# A nanobody against a Prunus TF-B3 domain-containing protein

A phenylalanine on a strand of the target, a TF-B3 domain-containing protein from Prunus, marked the site examined here. All three complementarity-determining regions (CDRs) of the starting nanobody converged on its ring, and a pair of target tryptophans lay nearby. The structures and outcomes described are computational predictions, and none was tested by experiment.

Target sequence: MELAHGVKKVITATDVGRLVVTRKILAVLPPVNPGNAISINVFDSLTDRVYVFQLAGRRGRYLKPVLQSRGWKRFVNDKGIAVGDVVWFWEEENPTYQTQYRITVFKPNLFPGHPDLHGV

Starting nanobody: QVQLQESGGGLVQAGGSLRLSCAASGSISSINIMGWYRQAPGKQRELVAAIASDGTINYANSVKGRFTISRDNAANTVYLQMNSLKPEDTAVYYCNVKNFSEELGVYEYWGQGTQVTVSS

Computed backbone of the complex, before any changes:
Amino acid sequence: MELAHGVKKVITATDVGRLVVTRKILAVLPPVNPGNAISINVFDSLTDRVYVFQLAGRRGRYLKPVLQSRGWKRFVNDKGIAVGDVVWFWEEENPTYQTQYRITVFKPNLFPGHPDLHGV
Amino acid sequence: QVQLQESGGGLVQAGGSLRLSCAASGSISSINIMGWYRQAPGKQRELVAAIASDGTINYANSVKGRFTISRDNAANTVYLQMNSLKPEDTAVYYCNVKNFSEELGVYEYWGQGTQVTVSS
């Protein structure tokens, strides 16, 4: 049994284009300086696919990095990410796929028994 | 704090069927992924099928159309119905549960595995 500090984020309209990294998500990501970008390899927990996201630092009024690039857009398309979906992100070393992070999407509006119980 | 009990493995002729069950006891979060992995001798462990608490399902390409994953949330049990079995399905099958909690983080649990052997 392995314990990992997972963090969640509810997807906004901005996040569909590029994921704004919250303080909680930043705490489990490598540091990135403003104006710099690094690639991270992220393993999807439901499909076992590897995605490469660009973690990009920004300077200005808000020092929140983003996860962006073709890798993020591919992930959004593959998962059908919509506003209100919930993303979980955590550290997990996987030497087989050479990834250090995991990501998972949950779709709270797909409850099988009660489709009308989604939030307002 | 989760224990997984697999059952249903065994020896079966090619073309036959088996149903695997995995009962989870202990503290299962309401947000989780239950799934089956397999490992054949000399090969890497691979995802077979996964079902999330939101009802989303994924199958490995090699088992699509032959295997069906399902879950009983009241019993905290995940099933794998394996039809049209082939000798290449021979492996140890492992139950896996990932719990997602903002308070506690992400926890992953593995069963001891159950042997499935498909003879020609």
């Amino acid at each position: 049994m392995e314990l990992a500090h997972g963090v969640k984020k509810v997807i906004t309209a901005t996040d569909v284009g590029r994921l704004v990294v919250t303080r909680k998500i930043l705490a489990v990501l490598p540091p990135v300086n403003p104006g710099n970008a690094i690639s991270i390899n992220v393993f999807d927990s439901l499909t076992d696919r590897v995605y490469v996201f660009q973690l990009a630092g920004r300077r200005g009024r808000y020092l929140k990095p983003v996860l962006q690039s073709r890798g993020w857009k591919r992930f959004v398309n593959d998962k059908g990410i919509a506003v209100g979906d919930v993303v979980w992100f955590w550290e997990e070393e996987n030497p087989t796929y050479q990834t250090q992070y995991r990501i998972t999407v949950f779709k709270p509006n797909l409850f099988p028994g009660h489709p009308d119980l989604h939030g307002v | 704090q989760v224990q997984l009990q697999e059952s249903g493995g065994g020896l079966v002729q090619a073309g036959g069927s088996l149903r695997l069950s995995c009962a989870a006891s202990g503290s299962i979060s309401s947000i989780n992924i239950m799934g089956w992995y397999r490992q054949a001798p000399g090969k890497q462990r691979e995802l077979v099928a996964a079902i999330a608490s939101d009802g989303t399902i994924n199958y490995a390409n090699s088992v699509k159309g032959r295997f069906t994953i399902s879950r009983d949330n009241a019993a905290n049990t995940v099933y794998l119905q394996m039809n049209s079995l082939k000798p290449e399905d021979t492996a140890v099958y492992y139950c896996n549960v990932k719990n997602f909690s903002e308070e506690l983080g992400v926890y992953e649990y593995w069963g001891q595995g159950t042997q499935v052997t498909v003879s020609s």

Residues were numbered sequentially along each chain, without an antibody numbering scheme. Each variant carried one nanobody mutation and was compared with the running best, initially the starting design.

## The CDRs around the target's Phe106

The first variant changed isoleucine 33 to leucine in CDR1, where the isoleucine had rested against the target's Phe106. Predicted binding was essentially unchanged relative to the running best, and the mutation was not kept. Leucine leaned on the target's Ser45 and Leu46 instead, apparently exchanging one patch of contact for another of similar value.

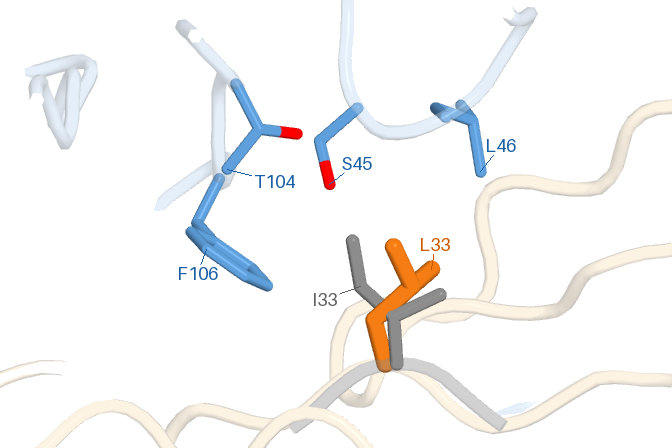
Isoleucine 33 (gray) to leucine (orange), with the target's Ser45, Leu46, Thr104 and Phe106 in blue. Each close-up shows one of several predicted models, with close polar atoms joined by dashes; the text follows the consensus of the predictions, so the two can differ.

Phenylalanine 100 to serine altered a CDR3 residue that lay among the target's Trp88, Trp90, Thr104 and Phe106. The mutation was predicted to render the binder far less potent at binding, and no reliable complex emerged. A small polar side chain probably could not replace the broad hydrophobic surface that the ring offered to this aromatic cluster.

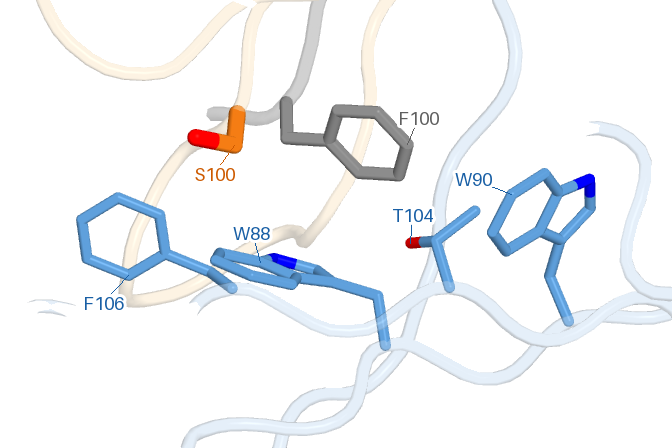
Phenylalanine 100 to serine, with the target's Trp88, Trp90, Thr104 and Phe106.

In CDR2, the mutation of aspartate 54 to asparagine replaced a residue that touched the target's Phe106 and Lys107 and hydrogen-bonded to the Lys107 backbone. In silico, affinity fell steeply, and the binder could not be placed with confidence. Because the two side chains are similar in shape, the negative charge was probably important, strengthening the hydrogen bond or complementing the lysine.

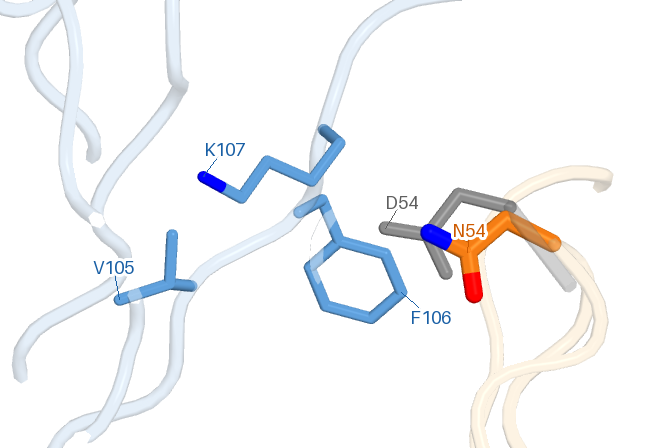
Aspartate 54 to asparagine, with the target's Val105, Phe106 and Lys107.

Isoleucine 33 to valine shortened the CDR1 side chain that met the target's Phe106. This binder was expected to bind less avidly than the running best. Valine still reached Phe106 and also touched the target's Leu46, while the nanobody's Tyr109 lost contact with the target's Met1. With one carbon fewer than isoleucine or leucine, valine may have filled the space less well.

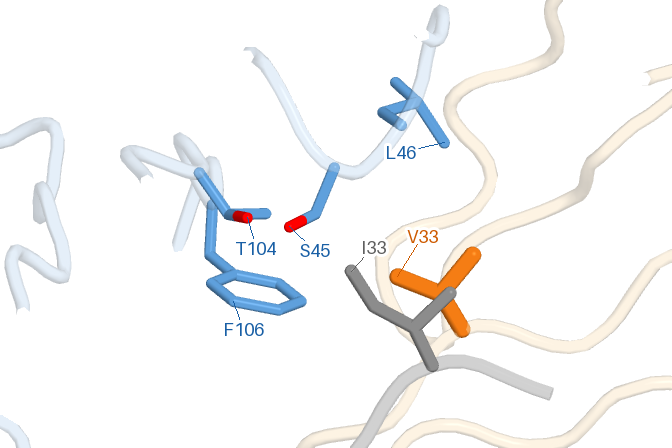
Isoleucine 33 to valine, with the target's Ser45, Leu46, Thr104 and Phe106.

Asparagine 32 to serine concerned a CDR1 residue that only grazed the target's Phe106. The computed binding stayed about level with the running best, so asparagine was retained. Serine made equally marginal contact. The nanobody's Asn58 lost its hydrogen bond to the backbone of the target's Leu46, suggesting that this bond was dispensable.

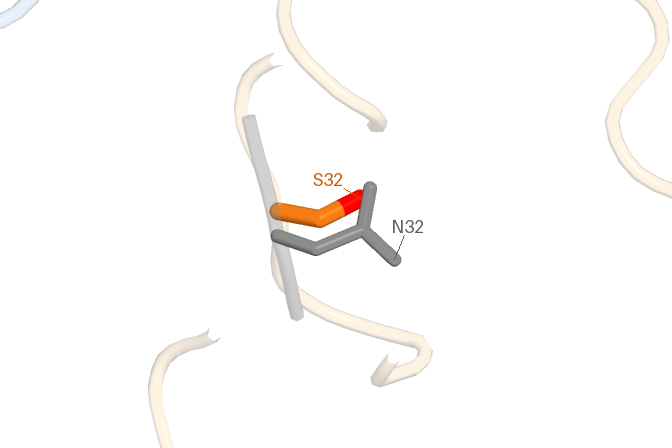
Asparagine 32 to serine, with no target residue close enough to be drawn.

Serine 53 to aspartate introduced a charge at a CDR2 position that scarcely reached the target's Phe106. The modelled binder was much less potent at binding than the running best and had no dependable placement. The slight original contact did not explain this, although a carboxylate may have been poorly accommodated beside the aromatic ring and the nanobody's own Asp54.

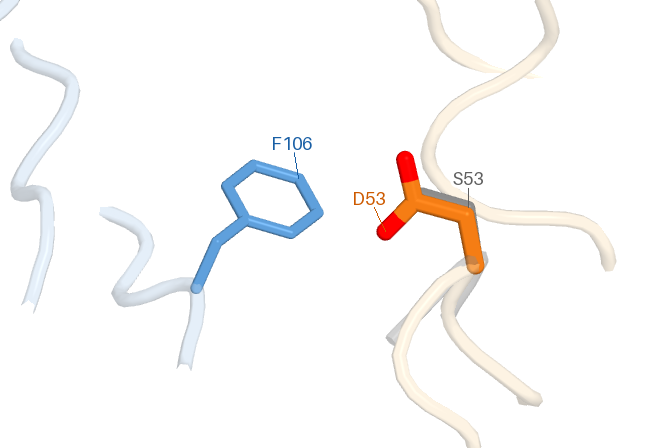
Serine 53 to aspartate, laid onto the earlier pose beside the target's Phe106.

## The target's Ser45–Thr47 loop and its surroundings

Asparagine 58 to arginine replaced a CDR2 residue that lay against the target's Leu46 and Thr47 and hydrogen-bonded to the Leu46 backbone. Predicted affinity dropped sharply, and the complex became too uncertain to interpret. The long, charged side chain may not have fitted so close to this loop.

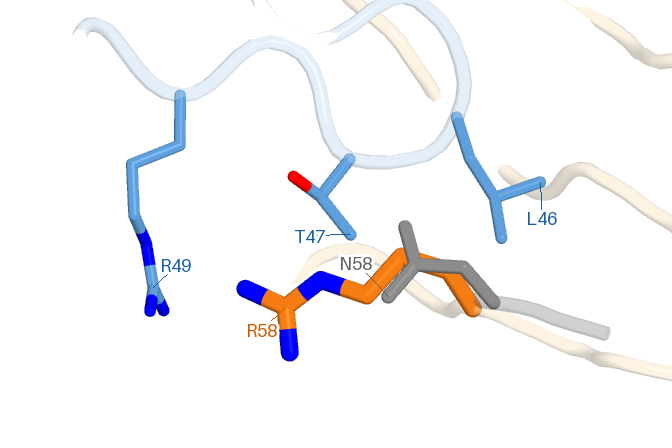
Asparagine 58 to arginine, with the target's Leu46, Thr47 and Arg49.

Lysine 98 to aspartate reversed a CDR3 charge. The lysine had touched the target's Ser45 and sat near the like-charged Arg102 of the target. The variant was expected to bind far less avidly than the running best, and no credible arrangement was found. An acid might have seemed a natural partner for the arginine, but lysine's length or positive charge apparently mattered more.

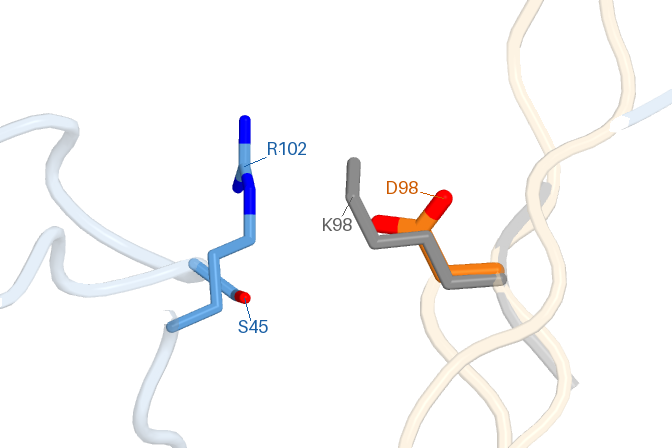
Lysine 98 to aspartate, laid onto the earlier pose with the target's Ser45 and Arg102.

Isoleucine 33 to tyrosine placed an aromatic ring where the isoleucine had met the target's Phe106. Computed binding was greatly weakened relative to the running best, with no well-defined complex. Taken with the leucine and valine variants, this suggested a space suited to a medium aliphatic side chain, which tyrosine overfilled.

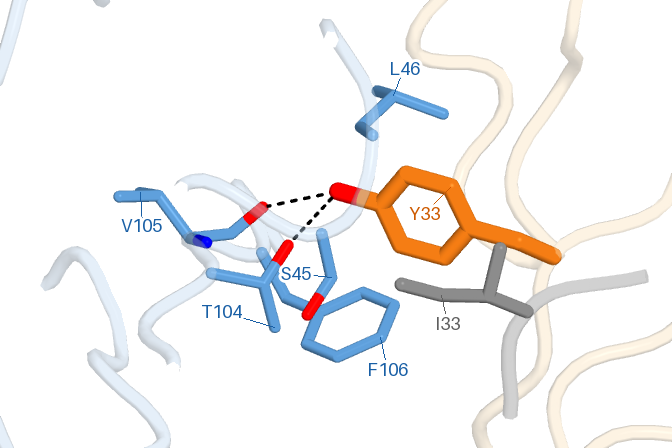
Isoleucine 33 to tyrosine, with the target's Ser45, Leu46, Thr104 and Phe106.

Asparagine 58 to glutamine lengthened, by one methylene, the amide that contacted the target's Leu46 and Thr47. The mutation was predicted to leave the binder far less potent at binding, and its position on the target was unresolved. Since both arginine and neutral glutamine fared badly, excess length was a likelier cause than charge.

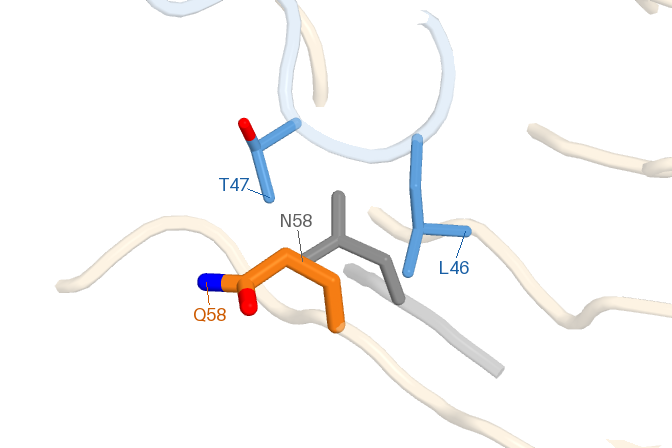
Asparagine 58 to glutamine, with the target's Leu46 and Thr47.

Lysine 98 to serine put a small neutral residue in place of the one beside the target's Ser45 and Arg102. In silico, affinity was lowered. The nanobody adopted a different pose, in which the serine touched and hydrogen-bonded to the target's Lys8. Both substitutions at this position removed a long, basic side chain, which may have helped maintain the original arrangement despite the nearby arginine.

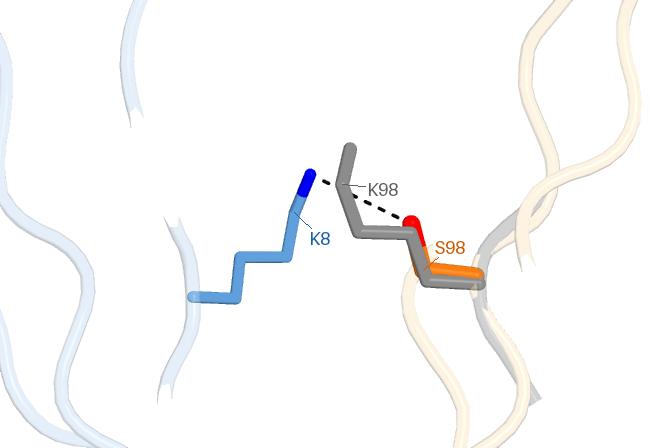
Lysine 98 to serine, with the old binder laid onto the new pose near the target's Lys8.

## The target's tryptophan pair and the flanks of Phe106

Asparagine 32 to arginine enlarged the CDR1 residue that had lightly brushed the target's Phe106. This binder was predicted to bind much less avidly than the running best and could not be reliably positioned. As serine had been tolerated, added bulk or positive charge at the edge of the aromatic patch was the probable difficulty.

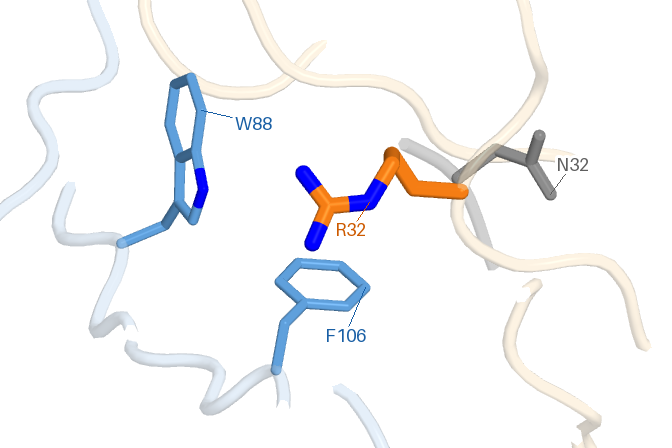
Asparagine 32 to arginine, laid onto the earlier pose with the target's Trp88 and Phe106.

Valine 106 to isoleucine modified a CDR3 residue that rested on the target's Trp90 and shared a backbone hydrogen bond with the target's Ala4. Predicted binding improved, and this variant became the running best. Isoleucine kept both interactions and also reached the target's Gly6 and Trp88, so its extra carbon probably covered the tryptophan surface more fully. The nanobody's Glu108 also ceased to lie near the target's like-charged Glu92, which may have contributed.

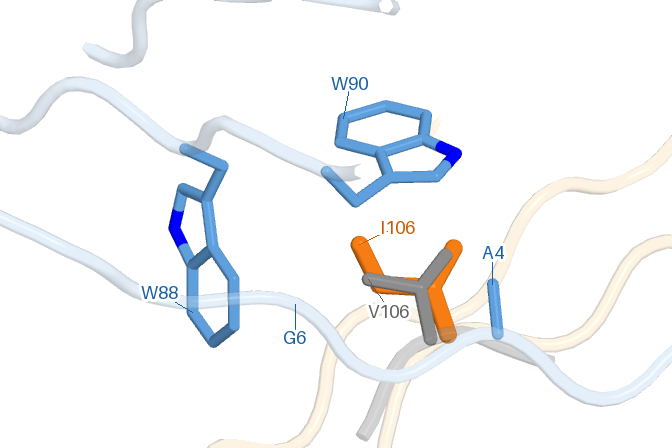
Valine 106 to isoleucine, with the target's Ala4, Gly6, Trp88 and Trp90.

Aspartate 54 to asparagine was then tried in the Ile106 background, where the aspartate still touched the target's Phe106 and Lys107 and bonded to the Lys107 backbone. The modelled binder was again far less potent at binding, with no trustworthy placement. The added packing in CDR3 apparently could not compensate for losing the carboxylate.

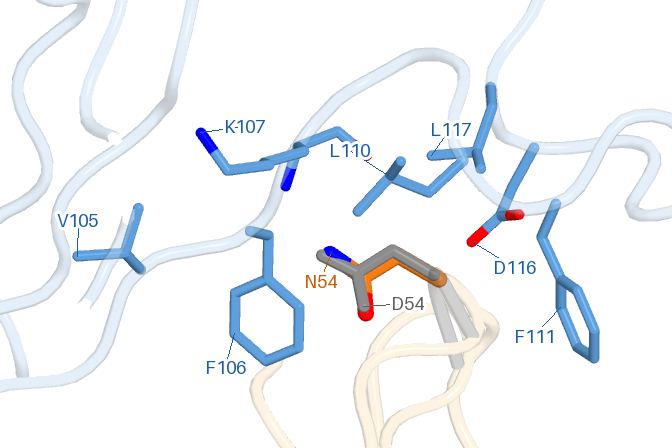
Aspartate 54 to asparagine, with target residues including Phe106, Lys107, Leu110 and Phe111.

Alanine 52 to tryptophan replaced a CDR2 methyl group that sat against the target's Phe106. Computed affinity declined steeply, and no convincing complex formed. Where so small a residue already touched the target, there was probably no room for an indole ring.

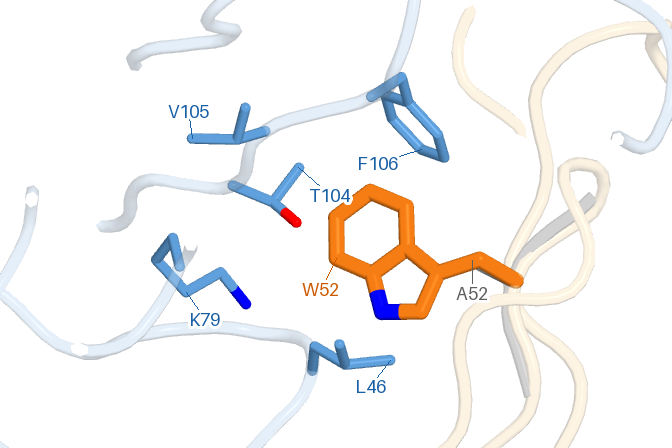
Alanine 52 to tryptophan, laid onto the earlier pose with target residues including Leu46, Thr104 and Phe106.

Serine 30 to proline affected a CDR1 residue in only faint contact with the target's Asp116. The variant was expected to bind about as avidly as the running best and was not adopted. Proline made no persistent contact with the target, consistent with a peripheral position.

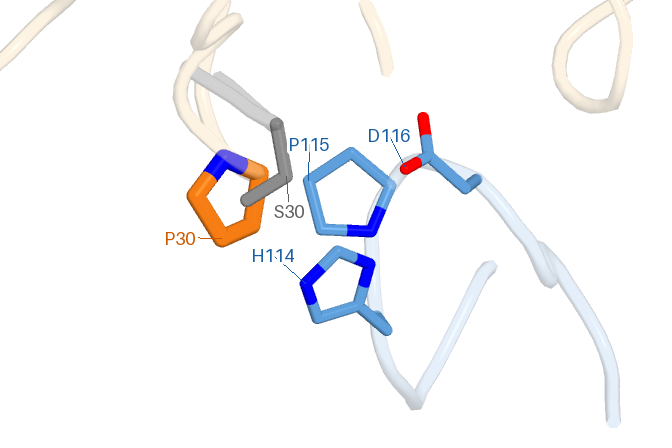
Serine 30 to proline, with the target's His114, Pro115 and Asp116.

## CDR3 and the target's amino terminus

Tyrosine 107 to leucine replaced a CDR3 ring that lay against the target's Met1 and Leu3. Predicted binding improved, and this variant, which retained Ile106, became the running best. Leucine itself held no lasting contact, but the pose shifted. The nanobody's Ile31, Phe100 and Ile106 gained contacts with the target's Trp88, Ser45 and Arg102, respectively, and its Lys98 no longer lay near Arg102. Ile106 gave up the target's Gly6 and its backbone bond to Ala4. The benefit therefore seemed indirect, with release from the amino terminus perhaps letting the binder settle onto the strands.

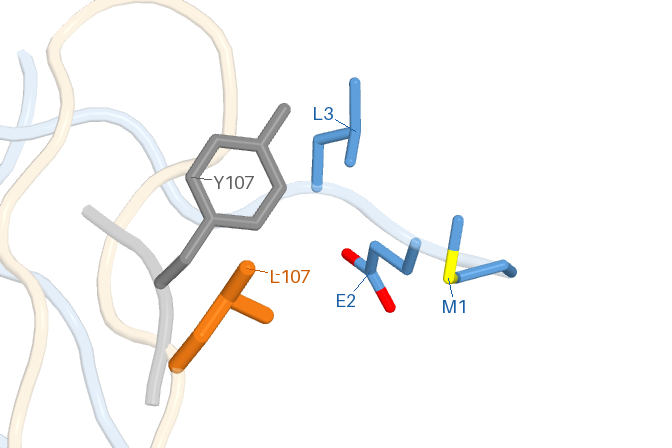
Tyrosine 107 to leucine, with the target's Met1, Glu2 and Leu3.

Leucine 104 to glycine removed a CDR3 side chain that only skimmed the target's Leu3 and Ala4. The mutation was predicted to make the binder far less potent at binding than the running best. Glycine formed a backbone hydrogen bond with the target's Gly6, but the nanobody's Ile31 lost the target's Trp88 and its Phe100 lost Ser45. Glycine's flexibility may have disturbed the loop shape supporting those contacts.

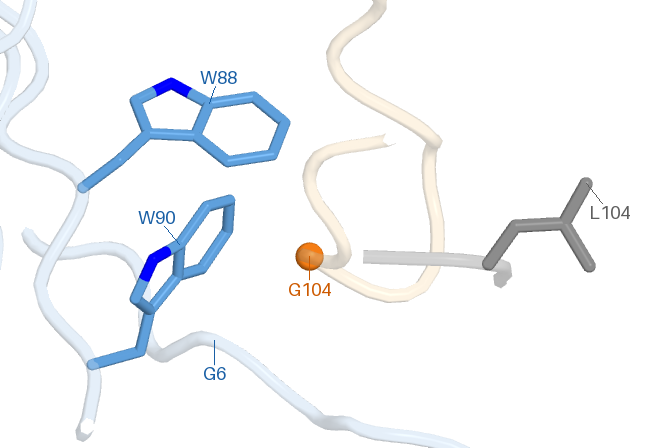
Leucine 104 to glycine, with the old binder laid onto the new pose near the target's Gly6, Trp88 and Trp90.

Glutamate 108 to arginine reversed the charge of a CDR3 residue that by then had no consistent target contact. In silico, affinity decreased. Arginine formed salt bridges with the target's Glu2 and Glu92 and a backbone hydrogen bond with Glu2, but also approached the target's positive Arg102. The pose shifted, restoring the contacts of the nanobody's Lys98 with Ser45 and of its Ile106 with Ala4 and Gly6. Meanwhile, the nanobody's Ile31 lost the target's Trp88, and its Ile33 and Phe100 lost Ser45. That lost packing, together with the repulsion, probably outweighed the new salt bridges.

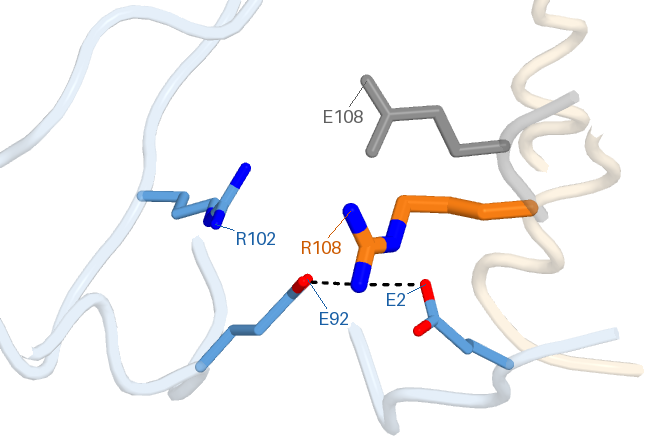
Glutamate 108 to arginine, with the target's Glu2, Glu92 and Arg102.

## The interface as a whole

The best design overall combined valine 106 to isoleucine with tyrosine 107 to leucine. It was predicted to bind far better than the starting nanobody, although its modelled interface was only moderately certain.

Final nanobody: QVQLQESGGGLVQAGGSLRLSCAASGSISSINIMGWYRQAPGKQRELVAAIASDGTINYANSVKGRFTISRDNAANTVYLQMNSLKPEDTAVYYCNVKNFSEELGILEYWGQGTQVTVSS

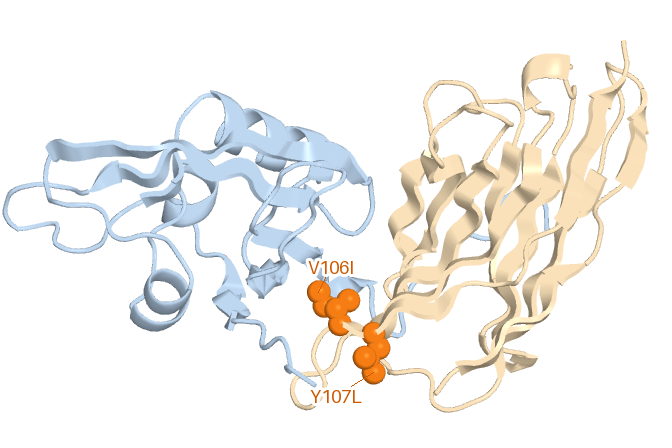
The final complex, with the target in pale blue, the binder in pale orange and the side chains that differ from the start as orange spheres.

The predictions favored hydrophobic coverage of the target's Trp88, Trp90 and Phe106. On the nanobody, this meant an aromatic ring at position 100, isoleucine at 106 and a medium aliphatic residue at 33, beside the target's Ser45 and Leu46. Among the polar positions, they favored aspartate at 54 against the target's Lys107, a short amide at 58 against Leu46 and Thr47, and retention of lysine at 98. The final model also placed the nanobody's Ile31 on Trp88 and Phe106, its Glu102 in a salt bridge with Lys8, and its Tyr37 and Leu47 against Asp48, though none of these nanobody residues was varied.

In CDR3, leucine was preferred to tyrosine at 107 and to glycine at 104, apparently through effects on the pose. The predictions disfavored large side chains at nanobody positions 32, 33, 52 and 58, an acid at 53, and arginine at 108. New polar bonds to the target's amino terminus were not favored when they came at the expense of packing on Trp88 and Ser45.